An aspartate sits on a strand at this site, with aromatic and aliphatic side chains for neighbours. It belongs to the target, a DUF4313 domain-containing protein from Roseburia, and the binder is a nanobody.

Target sequence: MNEEIKVIKDDRGVEYKCLTYTSHFTGETDVAFDIQQYMNNGNMYIGLGCNEEGYLEPFADLTVNLGDTTPNYCAYVDTNNLPDAETFIADNELGTFTGFVKRSGYCEYPLYMFNPDKLRELCPDGLAMYEKNKGIVSENKQKNETR

Starting nanobody: EVQLVESGGGLVQAGDSLRLSCTASGRTSGIYAVAWFRQAPGKEREFVSVIRLRTGPTDYADSVRGRFSISADSAKNTVYLQMNSLKPEDTAVYYCAVDSTFSRGLQRSEEYYDHWGQGTQVTVSS

Backbone model:
């Protein structure tokens, strides 16, 4: 039973499901999820926002876009700018490390396969648009989508 | 509160080009998407184009696809609409509008936009 996902609310009353990101530098921050696609290759973008004085402001980008096309639901994680990102992903069951790492400059970026059910719970409209644009349709989903 | 000012409208001839600007001021950090709409006399306001600021995706109404191009200059808090191969049916007041809602994708319907400029007139004569 999935009872209690945290919610943050902006000044207009819009609610965003959030998770706690724990940073060695700034402590705990409740972050909401923005799922989009990068323009140049359609790779999944996951951005994190936090509540600042009644607005959701950008906190960080969880993903990084490195020129090559990633498999569906996969994205390189920006462990360079978010050193606690892999712990955050694991603690919240957001995804699984694929074993692939790509170097870019002096940095290495792990490729994660994200859990679509978790992403849908956190950002349903963003994931739906991602899936639509990628042509991801399962035979068993058609019944739920007609409602 | 965010304020939007459109500029660059005018009278041009069919086949000409024109570039509109939409400059944002005030609380600009929460702007996630910027769209252009237009309204001809006696008609409902209609979607023209939209850009998602952080990731760059764009969308266009079919009537302008291939002729119009939307872009952004974040350093100037400005979004541009480059309008090429203008036709008399492009005559309208052009409005920019912003979506301040976190994590919302590209939207064509005006009800998703919560701040609007005053508009700039574009007139295309034959």
């Amino acid at each position: 039973m999935n009872e209690e996902i945290k919610v943050i609310k902006d000044d207009r009353g819009v609610e965003y499901k959030c998770l706690t990101y724990t940073s060695h530098f700034t402590g705990e921050t409740d972050v909401a999820f923005d799922i989009q696609q990068y323009m140049n290759n359609g790779n999944m973008y996951i951005g994190l926002g936090c509540n600042e004085e009644g607005y959701l402001e950008p906190f960080a980008d969880l993903t990084v876009n490195l020129g090559d096309t990633t498999p569906n639901y996969c994205a390189y994680v920006d462990t360079n700018n978010l050193p606690d990102a892999e712990t955050f992903i694991a603690d919240n069951e957001l995804g699984t490390f694929t074993g692939f790492v790509k170097r870019s400059g002096y940095c290495e970026y792990p490729l994660y396969m994200f859990n679509p059910d978790k992403l849908r719970e956190l950002c349903p409209d963003g994931l739906a648009m991602y899936e639509k644009n990628k042509g991801i349709v399962s035979e068993n989903k058609q019944k739920n989508e007609t409602r | 509160e965010v304020q939007l000012v459109e500029s660059g409208g005018g009278l041009v001839q069919a086949g000409d080009s024109l570039r509109l600007s939409c400059t944002a001021s005030g609380r600009t950090s929460g702007i996630y998407a910027v769209a252009w709409f237009r309204q001809a006399p006696g008609k409902e306001r209609e979607f023209v184009s939209v850009i998602r600021l952080r990731t760059g995706p764009t969308d266009y109404a079919d009537s302008v696809r291939g002729r119009f191009s939307i872009s952004a200059d974040s350093a100037k808090n400005t979004v541009y609409l480059q309008m090429n191969s203008l036709k008399p049916e492009d005559t309208a007041v052009y409005y920019c509008a912003v979506d301040s809602t976190f994590s919302r994708g590209l939207q064509r319907s005006e009800e998703y936009y919560d701040h609007w400029g005053q508009g700039t007139q574009v007139t295309v004569s034959s």

Every structure and outcome here is computed, not measured. Numbering runs sequentially along each chain, without an antibody scheme, and mutations are always in the binder.

At the start, the binder's CDR1 lies along target residues E53 to E57. In CDR2, R52 forms a salt bridge with that aspartate, the target's D34, while CDR3 reaches both the neighbouring strands and the target's loop residue R12. This design is the first running best.

## Round 1: two CDR3 positions

Q: Could F102→R/D114→E weaken the interaction with the target?

A: Yes, it is predicted to. F102 nestles among the target's Y16, A32, F33, D34, L48, G49 and L56, and D114 forms a salt bridge with target R12. The variant cannot be placed reliably. A charge in that largely nonpolar pocket is a plausible cause, though the longer acid may matter too.

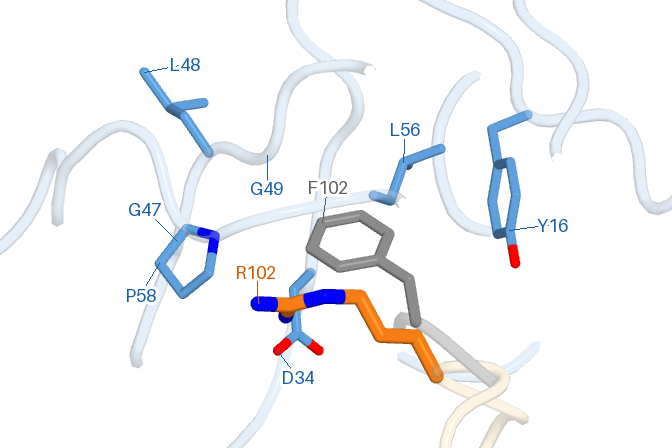
F102→R, laid onto the earlier pose, near target Y16, D34, L48 and L56, with the old side chain gray, the new one orange and the target's residues blue. Throughout, dashed lines are the polar contacts of just the one model drawn; the text counts only contacts that most of the models share.

## Round 2: two CDR1 positions

Q: Is predicted binding worse or better with R27→Y/Y32→R?

A: Worse. R27 pairs with the target's E53 and rests against its Y55, while Y32 hydrogen-bonds to the backbone of target L56. Tyrosine cannot form the salt bridge and arginine lacks the ring, but no dependable pose emerges to show which matters.

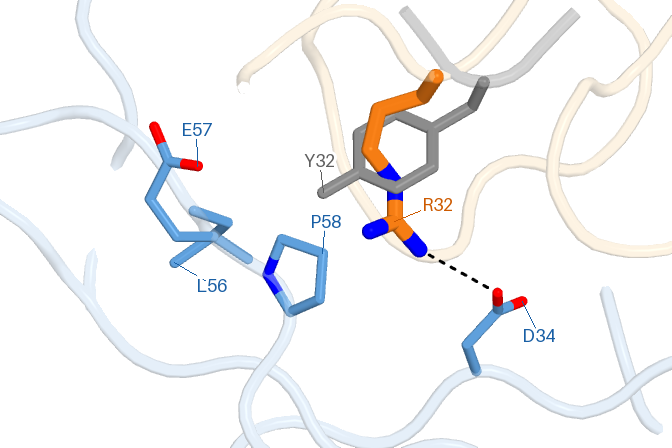
Y32→R beside target D34, L56, E57 and P58.

## Round 3: CDR2 and CDR3

Q: Will the target be bound less tightly after P57→I/S100→W?

A: Yes, less tightly in the prediction. P57 only grazes the target's Q37 and M39, and the backbone of S100 hydrogen-bonds to target R12. The variant's placement is uncertain. Tryptophan may crowd the arginine, or isoleucine may reshape CDR2.

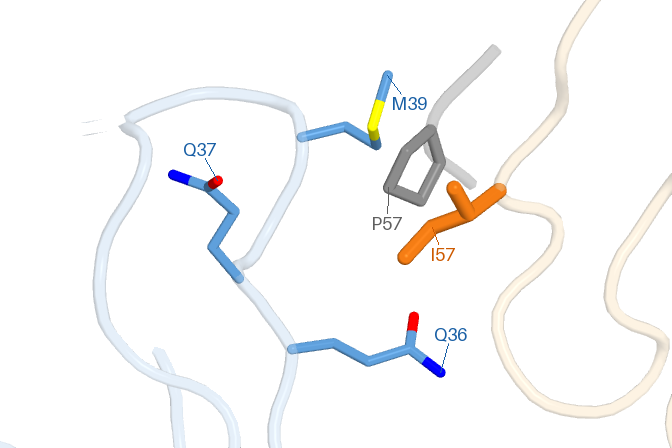
P57→I near target Q36, Q37 and M39.

## Round 4: position 100

Q: What does S100→T do to binding?

A: Nothing notable; predicted binding holds steady. Threonine keeps the backbone hydrogen bond to target R12 and adds one from its side chain. The extra bond brings no evident gain, and the starting design stays.

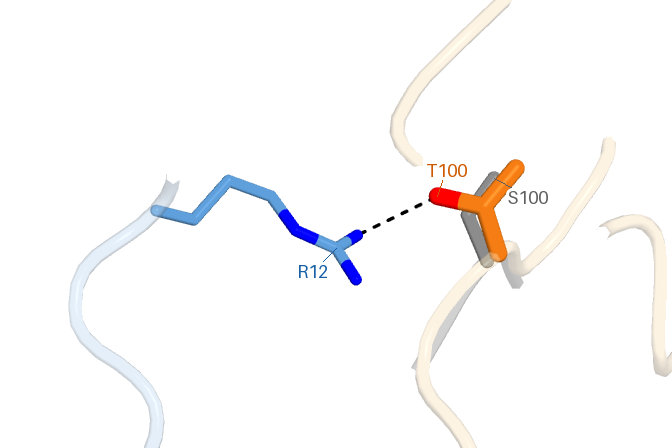
S100→T beside target R12.

## Round 5: position 32

Q: Compare the Y32→F variant with the running best: which is expected to bind more tightly?

A: Neither; they look equivalent. Removing the hydroxyl ends the hydrogen bond to the target's L56 backbone, but the ring lies against target P58. The hydroxyl appears dispensable here. The running best keeps its tyrosine.

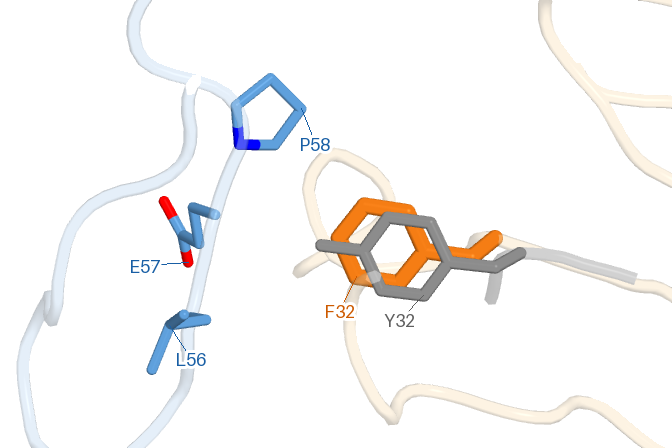
Y32→F beside target L56, E57 and P58.

## Round 6: position 32 again

Q: Does the Y32→E variant bind more tightly than the running best?

A: No, less tightly by prediction. The tyrosine that reached target L56 is gone, and no trustworthy pose results. Since phenylalanine is tolerated and both variants with a charge here fare worse, this spot probably suits a ring. The target's nearby E57 may also repel glutamate.

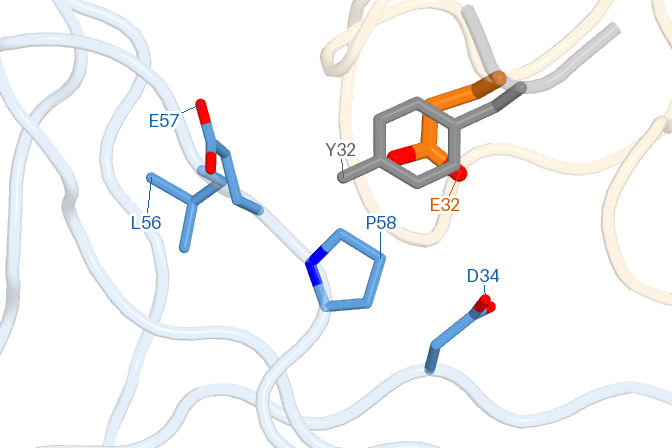
Y32→E near target D34, L56, E57 and P58.

## Round 7: position 103

Q: Could S103→F weaken the interaction?

A: Yes, the prediction says it does. The small serine sits against target D34, right next to the binder's F102. With phenylalanine, the model finds no convincing arrangement, which suggests too little room for a second ring.

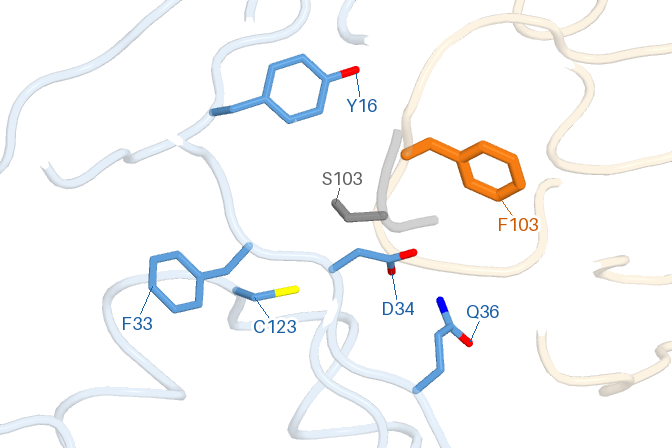
S103→F among target Y16, F33, D34, Q36 and C123.

## Round 8: positions 55 and 103

Q: Is predicted binding worse or better with T55→V/S103→A?

A: Better. T55 touches the target's Y45 and makes a backbone hydrogen bond with its M39. Valine gives up that bond and settles against target Q36, Y38 and Y45, while alanine keeps serine's contact with target D34. Each mutation removes a hydroxyl with little change in size, which may ease burial, though their shares cannot be separated. Both enter the running best.

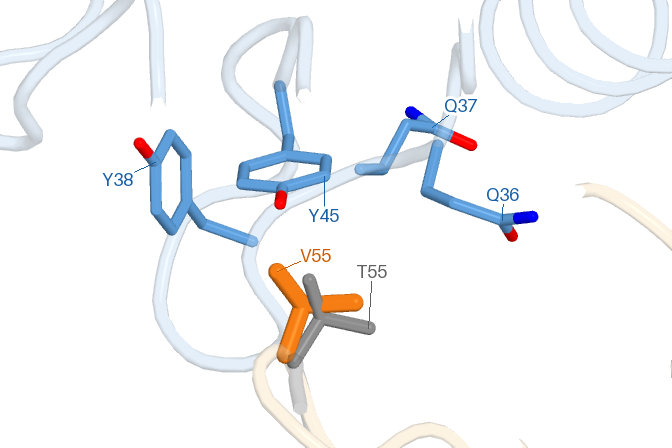
T55→V beside target Q36, Q37, Y38 and Y45.

## Round 9: positions 102 and 103

Q: Will the target be bound less tightly after F102→Y/A103→Y?

A: Yes, far less tightly in the prediction. F102 fills the pocket lined by target Y16, L48 and L56, and A103 fits against target D34, but the variant has no credible pose. A buried hydroxyl at 102 could be costly, and bulk at 103 is already suspect from round 7.

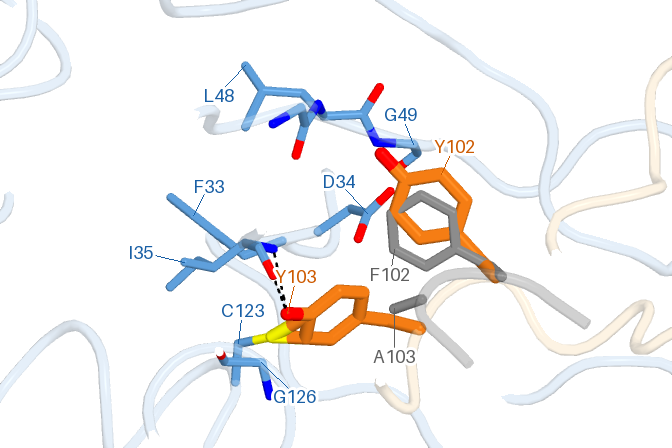
F102→Y/A103→Y near target F33, D34, L48, G49 and C123.

## Round 10: two CDR2 positions

Q: What does R52→S/G56→V do to binding?

A: It weakens predicted binding. R52 pairs with target D34 and leans on target Q36, whereas serine only brushes Q36. Valine loses glycine's faint contact with target M39. Elsewhere, the binder's Y32 gains a hydrogen bond to the target's E57 backbone, and its S100 loses the bond to R12. The missing salt bridge is the likeliest cause, but it is not tested alone.

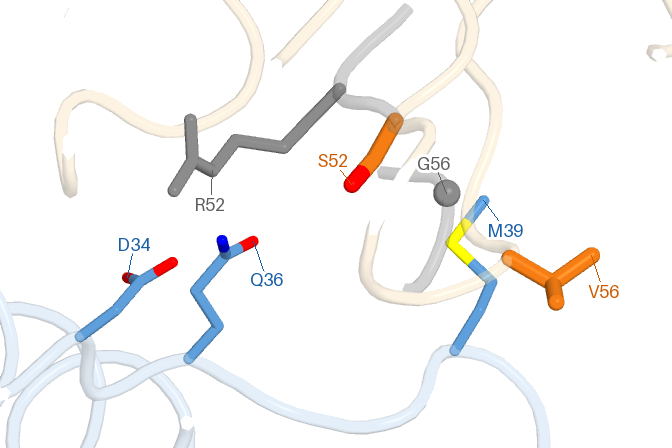
R52→S/G56→V near target D34, Q36 and M39.

## Round 11: positions 55 and 105

Q: Compare the V55→T/G105→L variant with the running best: which is expected to bind more tightly?

A: The running best. The variant docks differently: L105, replacing a glycine with no lasting contact, occupies the patch of target Q36, Y38 and Y45 that V55 held, and T55 comes away from the target. That patch seems to attract nonpolar side chains, but the shifted pose makes it hard to judge either mutation.

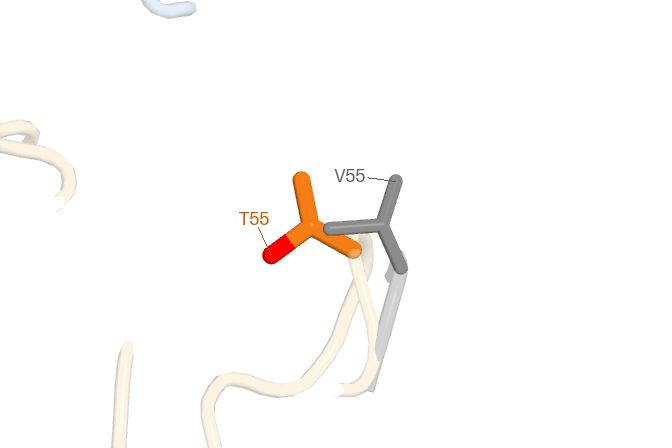
V55→T, with the old binder laid onto the new pose and no target residue close enough to draw.

## Round 12: position 57

Q: Does the P57→G variant bind more tightly than the running best?

A: Yes, it is predicted to. Proline skims the target's Q37 and M39, and glycine skims only M39, so the contacts do not explain the gain. A change in the CDR2 backbone is one possibility. G57 is carried forward.

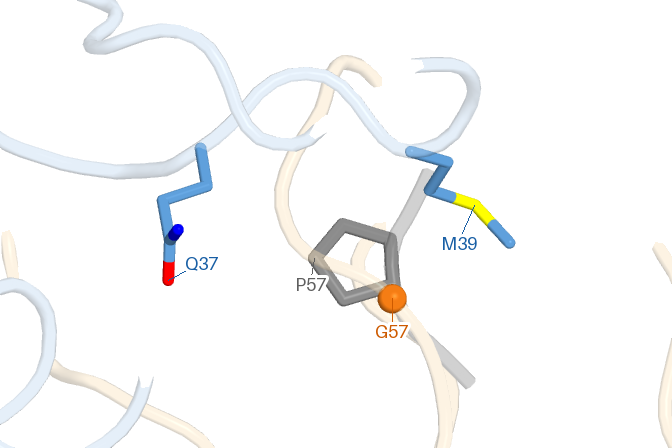
P57→G near target Q37 and M39.

## Round 13: positions 32 and 103

Q: Could Y32→F/A103→F weaken the interaction?

A: Yes, it likely weakens predicted binding. F32 stays against target P58 but loses the bond to target L56. F103 meets the target's Y16 instead of its D34, and the binder's F102 picks up target G47. Earlier, Y32→F alone was neutral and phenylalanine at 103 was harmful, so bulk at 103 is the probable cause.

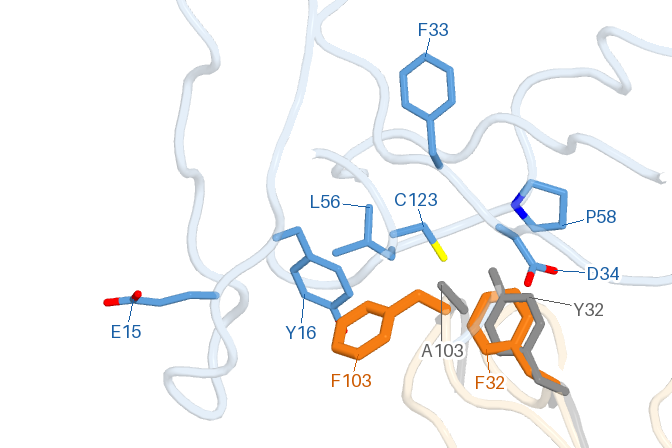
Y32→F/A103→F near target Y16, D34, L56 and P58.

## Round 14: positions 30 and 105

Q: Is predicted binding worse or better with G30→R/G105→L?

A: Better. G30 hardly reaches target E57, while arginine forms a salt bridge with it, lies against target Y55 and hydrogen-bonds to the target's E52 backbone. The binder's R27 in turn loses contact with Y55 and a salt bridge it had to E57.

L105 now meets the target's helical D125 and M129, which glycine did not engage. A positive charge suits the acidic stretch and leucine suits methionine, so either could contribute. Both are kept.

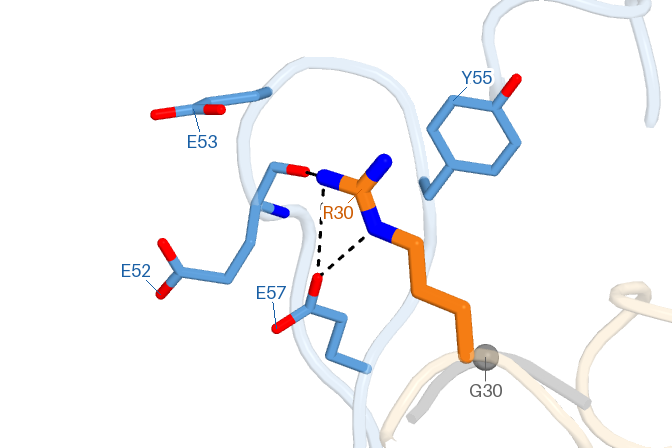
G30→R beside target E52, E53, Y55 and E57.

## Round 15: positions 57 and 100

Q: Will the target be bound less tightly after G57→P/S100→T?

A: No, more tightly according to the prediction. By now S100 only brushes target R12, and threonine hydrogen-bonds to it through both backbone and side chain. Proline lightly touches target Q36 and M39, where glycine touched just M39, and the binder's V55 loses contact with Q36.

Both mutations are kept. Earlier, T100 was neutral and glycine beat proline, so their effects seem to depend on the rest of the design.

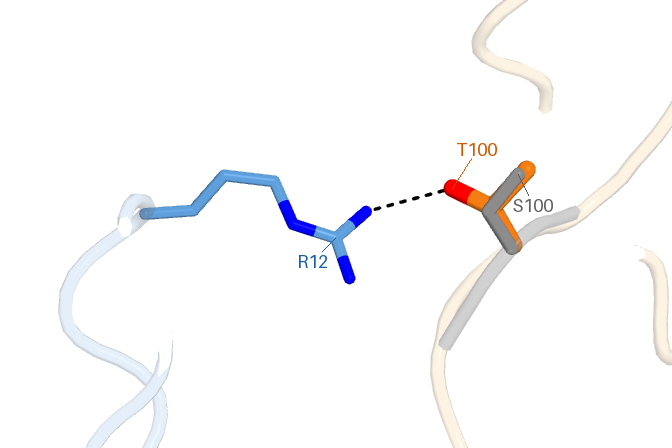
S100→T next to target R12.

## Round 16: position 58

Q: What does T58→L do to binding?

A: Nothing notable; predicted binding is about the same. Threonine just grazes target M39, and leucine makes no consistent contact, which fits a position on the rim of the interface. T58 stays.

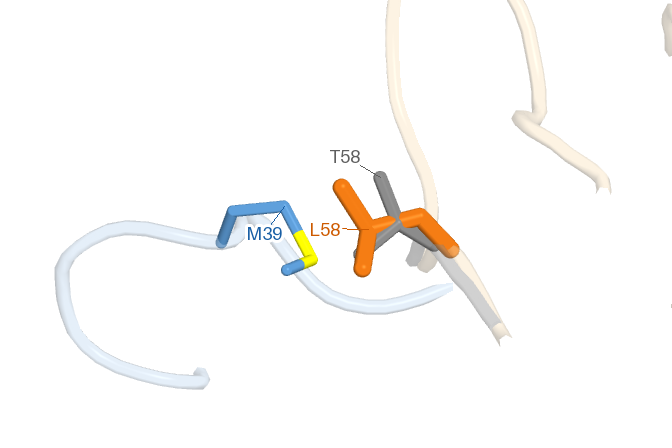
T58→L near target M39.

## What this target wants

The best design overall comes from round 15. It carries G30→R/T55→V/S100→T/S103→A/G105→L, has a confidently modelled interface, and is predicted to bind far better than the start.

Final nanobody: EVQLVESGGGLVQAGDSLRLSCTASGRTSRIYAVAWFRQAPGKEREFVSVIRLRVGPTDYADSVRGRFSISADSAKNTVYLQMNSLKPEDTAVYYCAVDTTFARLLQRSEEYYDHWGQGTQVTVSS

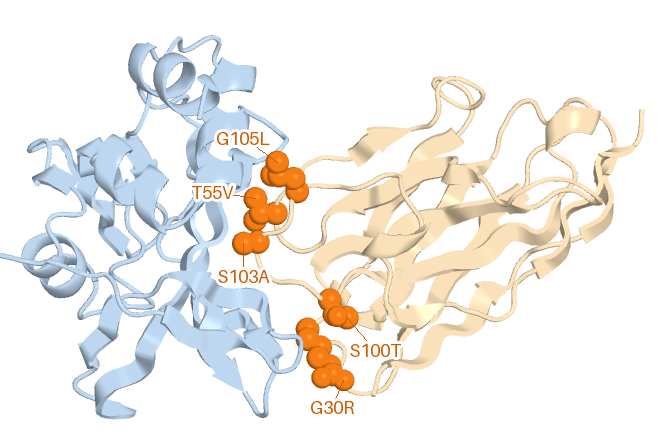
The whole final complex, with the target pale blue, the binder pale orange and side chains that differ from the start as orange spheres.

The predictions favor a CDR3 with phenylalanine at 102 in the pocket among the target's strands, and a small neighbour at 103 against target D34. The binder's T100, T101 and D114 hold target R12 with hydrogen bonds and a salt bridge, and its L105 reaches target M129.

Around that core, they favor arginines facing the target's acids: binder R27 at E53, R30 at E57, R52 at D34 and R54 at D61. They also favor an aromatic ring at 32 against target P58, and valine at 55 against target Y38 and Y45. Several of these choices are tested only in pairs, and T101 and R54 are never varied.

The changes to avoid, by prediction, are a ring at 103 and a charge at 32. Replacing F102, R27, R52 or D114, or putting tryptophan at 100, also looks risky, although each of those appears only alongside another mutation.